The target is XisI, a protein from cyanobacteria (Cyanophyceae); the sequence used here may cover only one domain of it. The binding site centres on strands near its C-terminus, together with neighbouring strand, loop and helix residues. All structures and binding effects described here are computed, and nothing has been measured.

Target sequence: MDRLEHYRESIKKFLKQYADSNQNSDISVQLVCDTENDRYLLLDIGWQNSRRVHDCIFHFDIIDGKIWLQENNTDLEIDEYLEEMGISPKEISLCAQVFRLRRVIVKQM

Starting sequence of the 74-residue minibinder: SKKERELYILDVGIGSRVYPLIFRVFPLPGGKILPVMIGKSPSISLKKAKRILKENEEEIMSMFQELYNEVHLN

Here is the predicted structure of the unmutated complex.
């Protein structure tokens, strides 16, 4: 299996396993795989306490032979999971990182 | 000890989430500075935080230097 196919299979396997482990009667966990453009999403869609739920849990792209983690709306360490599948952290790019620096003064009470 | 402490918070935005990293900044000779991370969001591992800092070192250091100068030289 070439490297690109390995990325595709690894991403789909992860997302499927996550979806299966997070089944809920009120929330549909929807896997969206666009293999033509290499876009892979997992969405939460449904209703909870009369509130509309429409959330992106994960969004992976494969762009120019590299995995882009565009969204991870969980506390899971994706780098570690993919590393167990033979994908090193250097093969994964995080989405556009935004930095904001601020100064604070802390006083003890 | 009972005194004011000056802290710098670097908010790292990744996707829709924000991870604050907490620094102290020490002045060095020649107007340079040394930011030292002393804390972090519990939601990001130390390994990942350090990777982000290293991969974006030039941009991040420039931000620290600019803010430090605004506060301490003006």
């Amino acid at each position: 299996m070439d490297r690109l196919e390995h990325y595709r299979e690894s991403i789909k396997k992860f997302l499927k396993q996550y979806a299966d482990s997070n089944q809920n009667s009120d929330i549909s966990v929807q896997l969206v795989c666009d293999t033509e453009n290499d876009r892979y999403l997992l969405l939460d869609i449904g209703w909870q306490n009369s509130r509309r739920v429409h959330d992106c849990i994960f969004h992976f792209d494969i762009i120019d032979g590299k995995i882009w983690l565009q969204e991870n709306n969980t506390d899971l360490e994706i780098d570690e999971y993919l590393e167990e599948m033979g994908i090193s952290p250097k093969e994964i790019s995080l989405c556009a990182q935004v930095f904001r620096l601020r100064r604070v003064i802390v006083k003890q009470m | 000890s009972k005194k004011e402490r000056e802290l710098y918070i670097l908010d790292v935005g990744i996707g829709s989430r924000v991870y604050p990293l907490i620094f102290r900044v020490f002045p060095l000779p020649g107007g340079k500075i040394l930011p030292v991370m002393i804390g972090k969001s519990p939601s990001i591992s130390l390994k990942k935080a350090k990777r982000i800092l290293k991969e974006n070192e030039e941009e991040i250091m420039s931000m620290f230097q600019e803010l430090y100068n605004e506060v301490h030289l003006n």

The binder's first strand pairs with the target through backbone hydrogen bonds, and its first helix lies against target L94, F99 and L101. Every mutation is in the binder, and each mutant is compared with the parent sequence, meaning the best design up to that point.

The mutant carrying S16A and K48D ranks level with the parent sequence. Binder loop residue S16 hydrogen-bonds to target E71, whereas alanine makes no steady contact. On the helix, D48 rests against target L94 as lysine did. Binder D11 also loses its salt bridge to target R100, so these polar links appear dispensable in this setting.

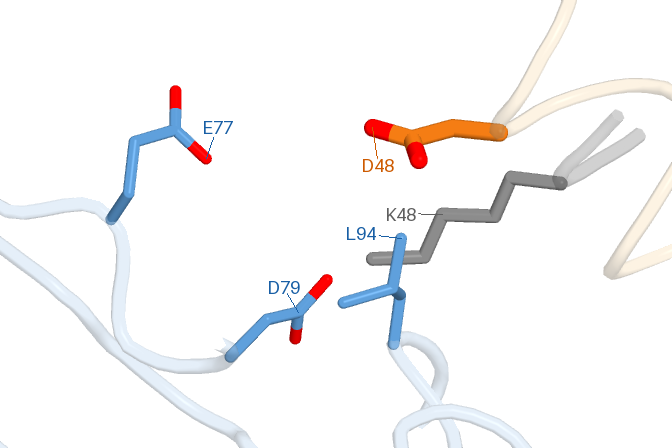
K48D near target E77, D79 and L94, with the old side chain in gray, the new one in orange and target residues in blue. In every panel, a dashed line is a polar contact in that particular model; the text counts only contacts that most of the models share.

S16R is predicted to leave binding essentially unchanged. Arginine replaces the serine's hydrogen bonds to target E71 with a salt bridge, while binder K48 loses touch with target L94. One polar interaction seems to substitute for another at no net gain.

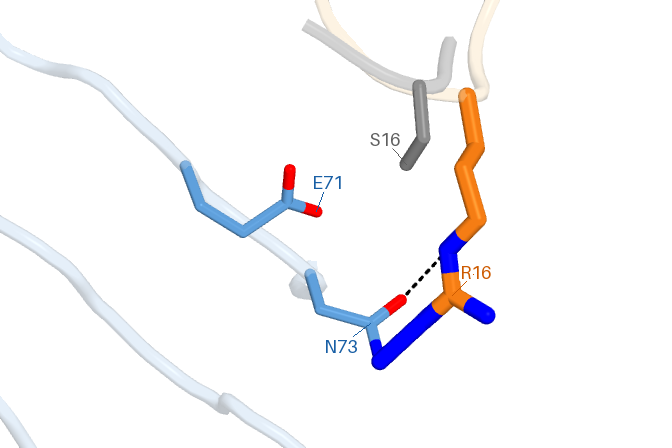
S16R with target E71 and N73.

Together, Y8W and L10E rank far lower. In the parent sequence, these strand positions lie against target R103 and L101, respectively. The mutant has no reliably predicted binding pose, so its contacts cannot be read. Placing a charged carboxylate against a leucine is a plausible cause, though this pair alone cannot separate the two mutations.

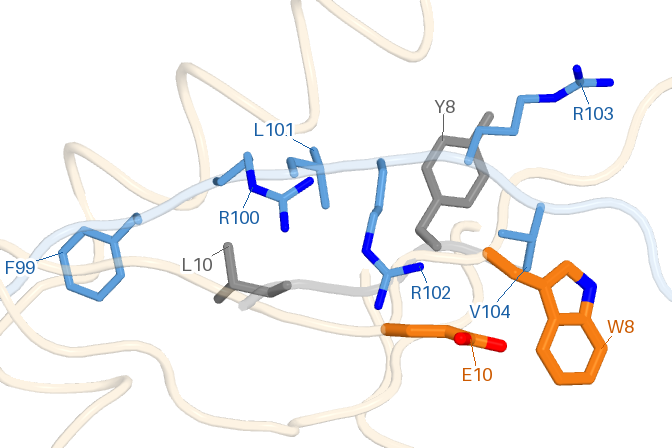
Y8W and L10E laid onto the earlier design's pose, with target residues F99 to V104.

Y8W alone is predicted to strengthen binding. Tyrosine lies against target R103, and the larger tryptophan ring keeps that contact while also reaching L101, probably covering more nonpolar surface. This points to L10E as the source of the previous mutant's trouble. Y8W enters the parent sequence.

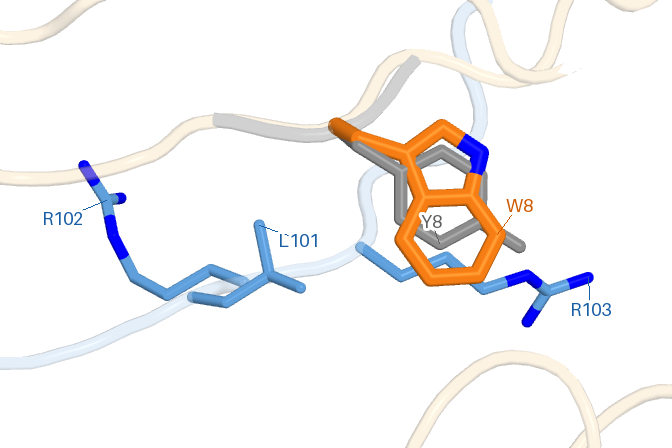
Y8W with target L101, R102 and R103.

K3D makes no appreciable difference to predicted binding. This loop residue, just ahead of the binder's first strand, forms a backbone-to-backbone hydrogen bond with target Q108. The bond does not involve the side chain and survives the charge reversal.

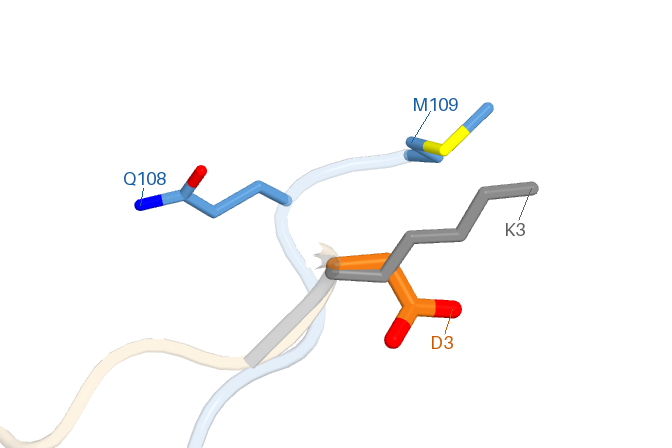
K3D with target Q108 and M109.

With R5L and F64W, the design ranks about the same. Leucine keeps the strand's backbone bond to target V106 but gives up the arginine's contact with Q108. On the helix, tryptophan meets target L101 just as phenylalanine does, so the extra bulk finds no new partner.

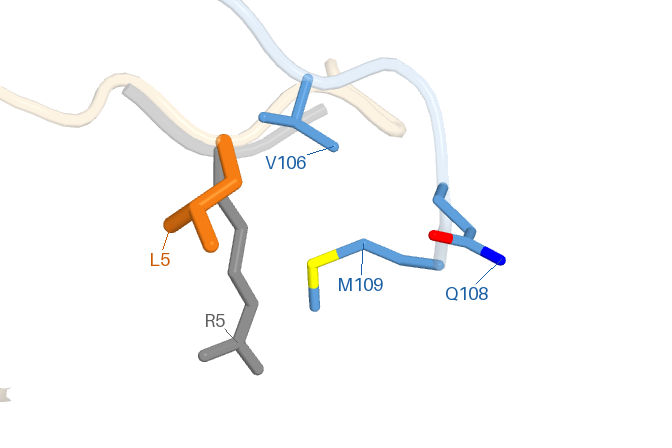
R5L with target V106, Q108 and M109.

K3S also leaves the ranking where it was. The backbone bond to target Q108 persists with serine, and position 3 now appears indifferent to a positive, negative or neutral side chain.

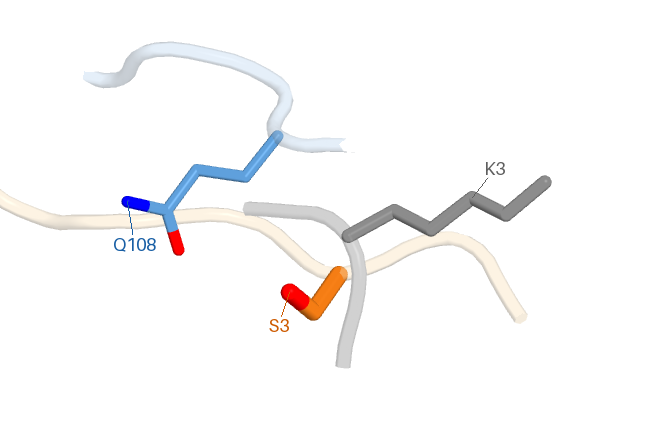
K3S with target Q108.

Combining K3D with I14F is predicted to boost binding. D3 keeps the backbone bond to target Q108. On the binder's first strand, I14 touches target A96, whereas phenylalanine reaches across L69, Q70, E71 and L94. Salt bridges also shift: binder K47 and R51 gain them with target E80 and D79, while binder R17 and K48 lose theirs with target D75 and E77. Since K3D alone was neutral, the broader packing of the ring is the likely benefit. Both mutations are carried forward.

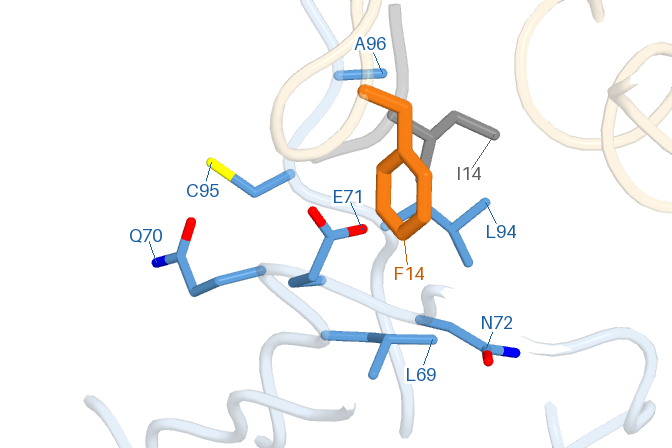
I14F with target L69 to N72 and L94 to A96.

E55R is predicted to weaken binding. The helix glutamate hydrogen-bonds to the backbone of target L94, while arginine bonds to the backbone of P89 and I92 instead. Binder R51 loses its own contacts with those same residues, and binder I52 loses target L94. The two arginines may be competing for one patch.

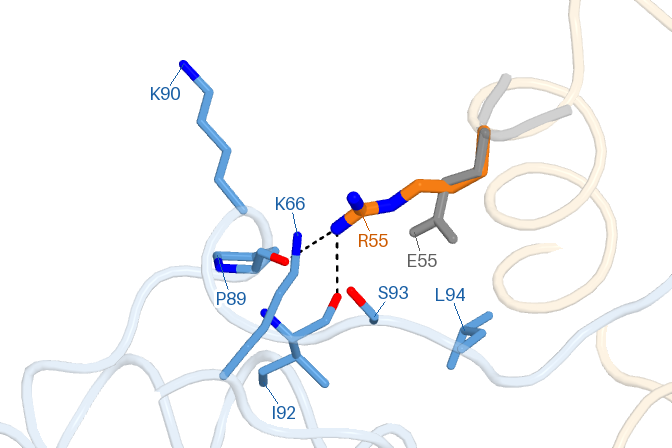
E55R with target P89, I92, S93 and L94.

The pair R5K and M63L has little effect on predicted binding. Lysine preserves the arginine's contacts with target V106 and Q108. On the helix, M63 lies against target V98, R100 and L101, while leucine only grazes V98 and L101. The contacts do not explain why this looser fit is tolerated.

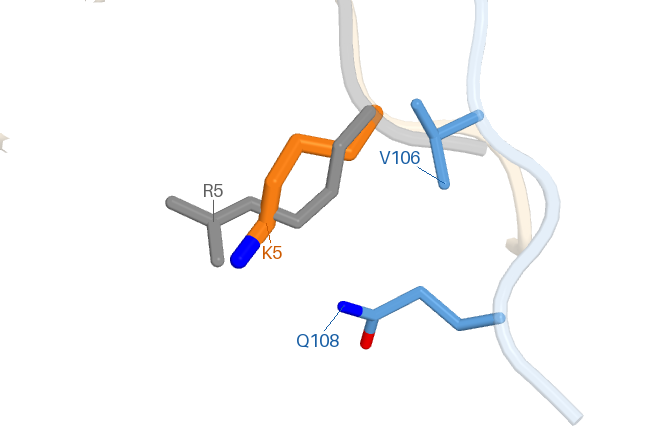
R5K with target V106 and Q108.

N56V ranks far higher. Both asparagine and valine at this helix position sit against target V98, so the difference is probably chemical: a nonpolar side chain suits a valine neighbour better than an amide that must shed water to pack there. Binder K48 also gains a hydrogen bond to the backbone of target T74, and binder E55 settles against target L94, while binder R51 loses some contact with target P89 and I92. The parent sequence now includes N56V.

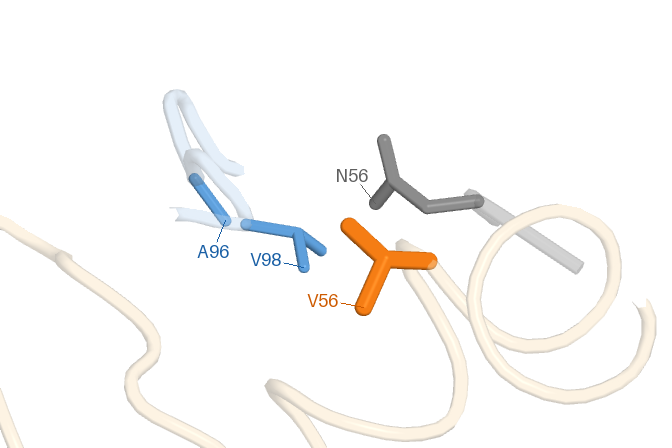
N56V with target A96 and V98.

Reverting two positions with D3K and F14I is predicted to diminish binding. The backbone bond from position 3 to target Q108 is unaffected. F14 spans target L69, E71, N72 and L94, but isoleucine retains only L94. Given the tolerance of position 3, losing the ring is the likely cost.

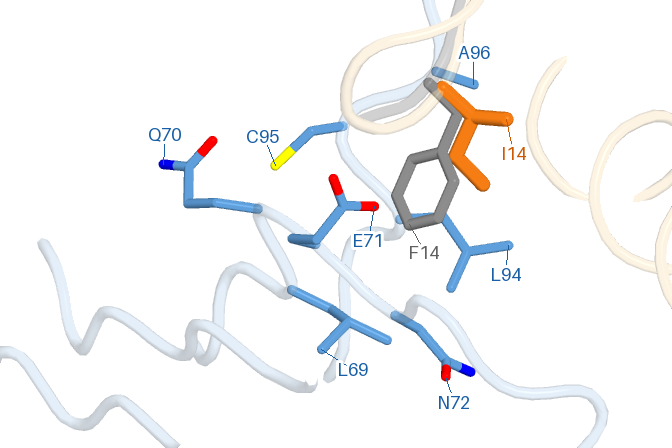
F14I with target L69 to N72 and L94 to A96.

I9V ranks alongside the parent sequence. The shorter strand residue keeps its backbone bond and packing with target R102 but no longer reaches V104, a contact that seems to contribute little.

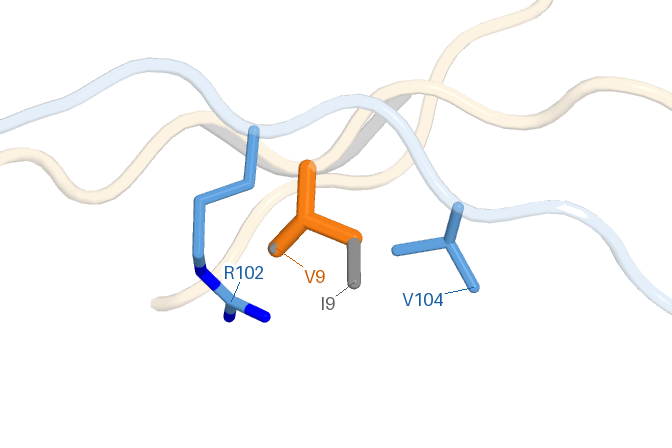
I9V with target R102 and V104.

E4Q with E55M is predicted to weaken binding greatly. On the strand, glutamine still lies against target I105 but cannot form the glutamate's salt bridge with K107. On the helix, E55 packs against target S93 and L94 and bonds to the L94 backbone, whereas methionine finds no stable partner. The binder shifts on the target, and its F14 and S16 lose contacts with target E71. Either mutation, or both, could be responsible.

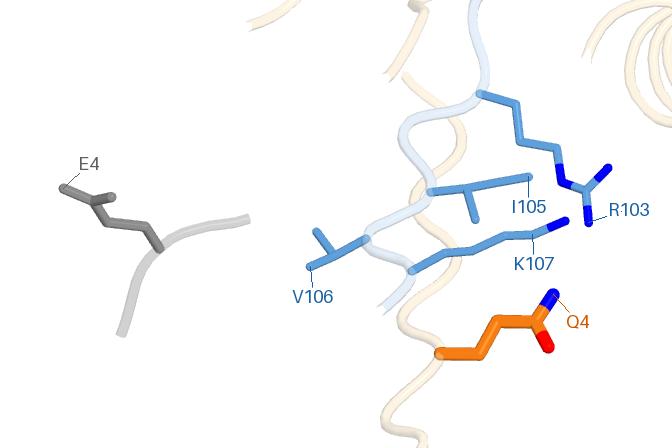
E4Q with target R103, I105, V106 and K107, the old binder laid onto the new pose.

I52A ranks lower. Isoleucine and alanine alike only brush target L94 and A96, so direct contacts say little. However, binder F14 loses target L69, E71 and N72 and meets A96 instead. The bulk of I52 may help hold that ring in place.

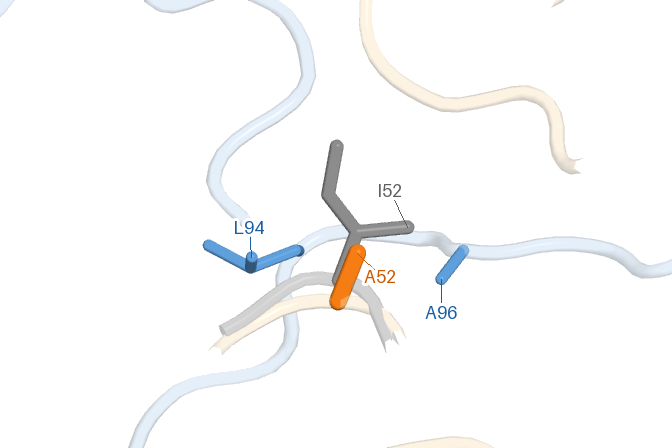
I52A with target L94 and A96.

A large drop in binding is predicted for F14M with R51M. Of the phenylalanine's partners, M14 keeps only target L94. On the helix, M51 also retains L94 but lacks the arginine's salt bridge to target D79 and its hydrogen bond to the I92 backbone. Ring packing and polar anchoring disappear together, so their shares of the loss are unknown.

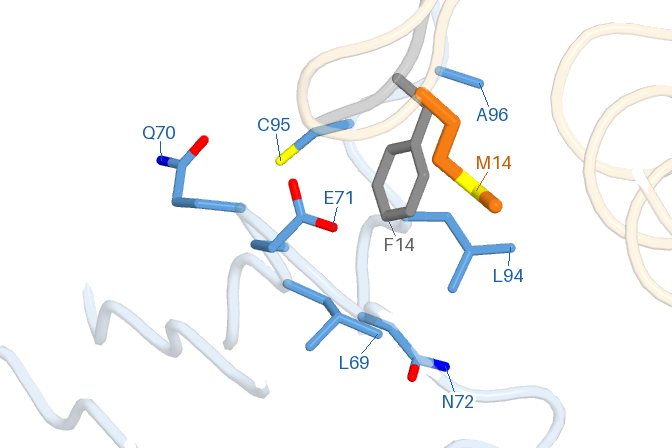
F14M with target L69 to N72 and L94 to A96.

F14W ranks far lower. Tryptophan keeps target L69, N72 and L94, adds C95 and hydrogen-bonds to the L69 backbone, but it no longer touches E71. These contacts do not account for so large a drop. The bigger ring may simply fit this spot less well than phenylalanine.

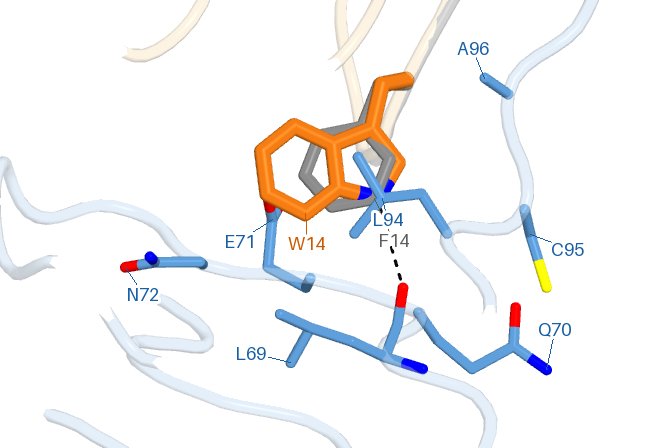
F14W with target L69 to N72 and L94 to A96.

The best design overall carries K3D, Y8W, I14F and N56V. It ranks far higher than the starting design, and its interface is predicted with confidence.

Final sequence: SKDERELWILDVGFGSRVYPLIFRVFPLPGGKILPVMIGKSPSISLKKAKRILKEVEEEIMSMFQELYNEVHLN

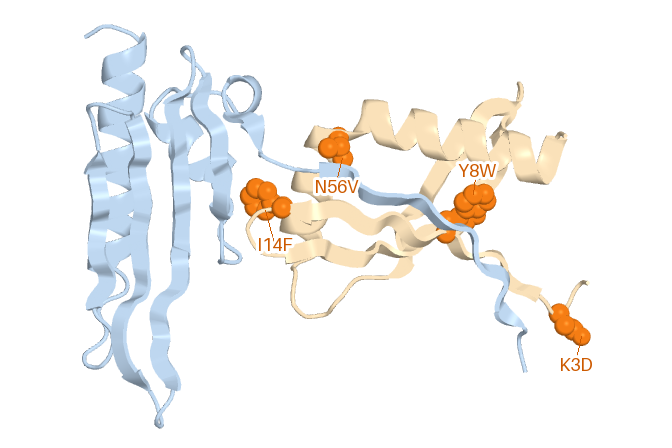
The whole final complex, with the target in pale blue, the binder in pale orange and side chains that differ from the start as orange spheres.

Against this target, the predictions favor a binder strand whose backbone pairs along target Q97 to Q108, supported by well-fitted nonpolar side chains. These are tryptophan at binder position 8 against target L101 and R103, leucine at 10 against target L101, and phenylalanine at 14 across target L69, E71, N72 and L94. On the helix, they favor valine at 56 against target V98 and the bulk of isoleucine at 52. Binder E55 is worth keeping for its bond to the target L94 backbone. Binder E4 and R51, which pair with target K107 and D79, may matter too, although each was changed only alongside another mutation.

Binder positions 3, 5, 9, 16, 48, 63 and 64 tolerate the substitutions tried. The predictions argue against glutamate at 10, alanine at 52, arginine at 55, and either isoleucine or tryptophan at 14, as well as the pairs E4Q with E55M and F14M with R51M.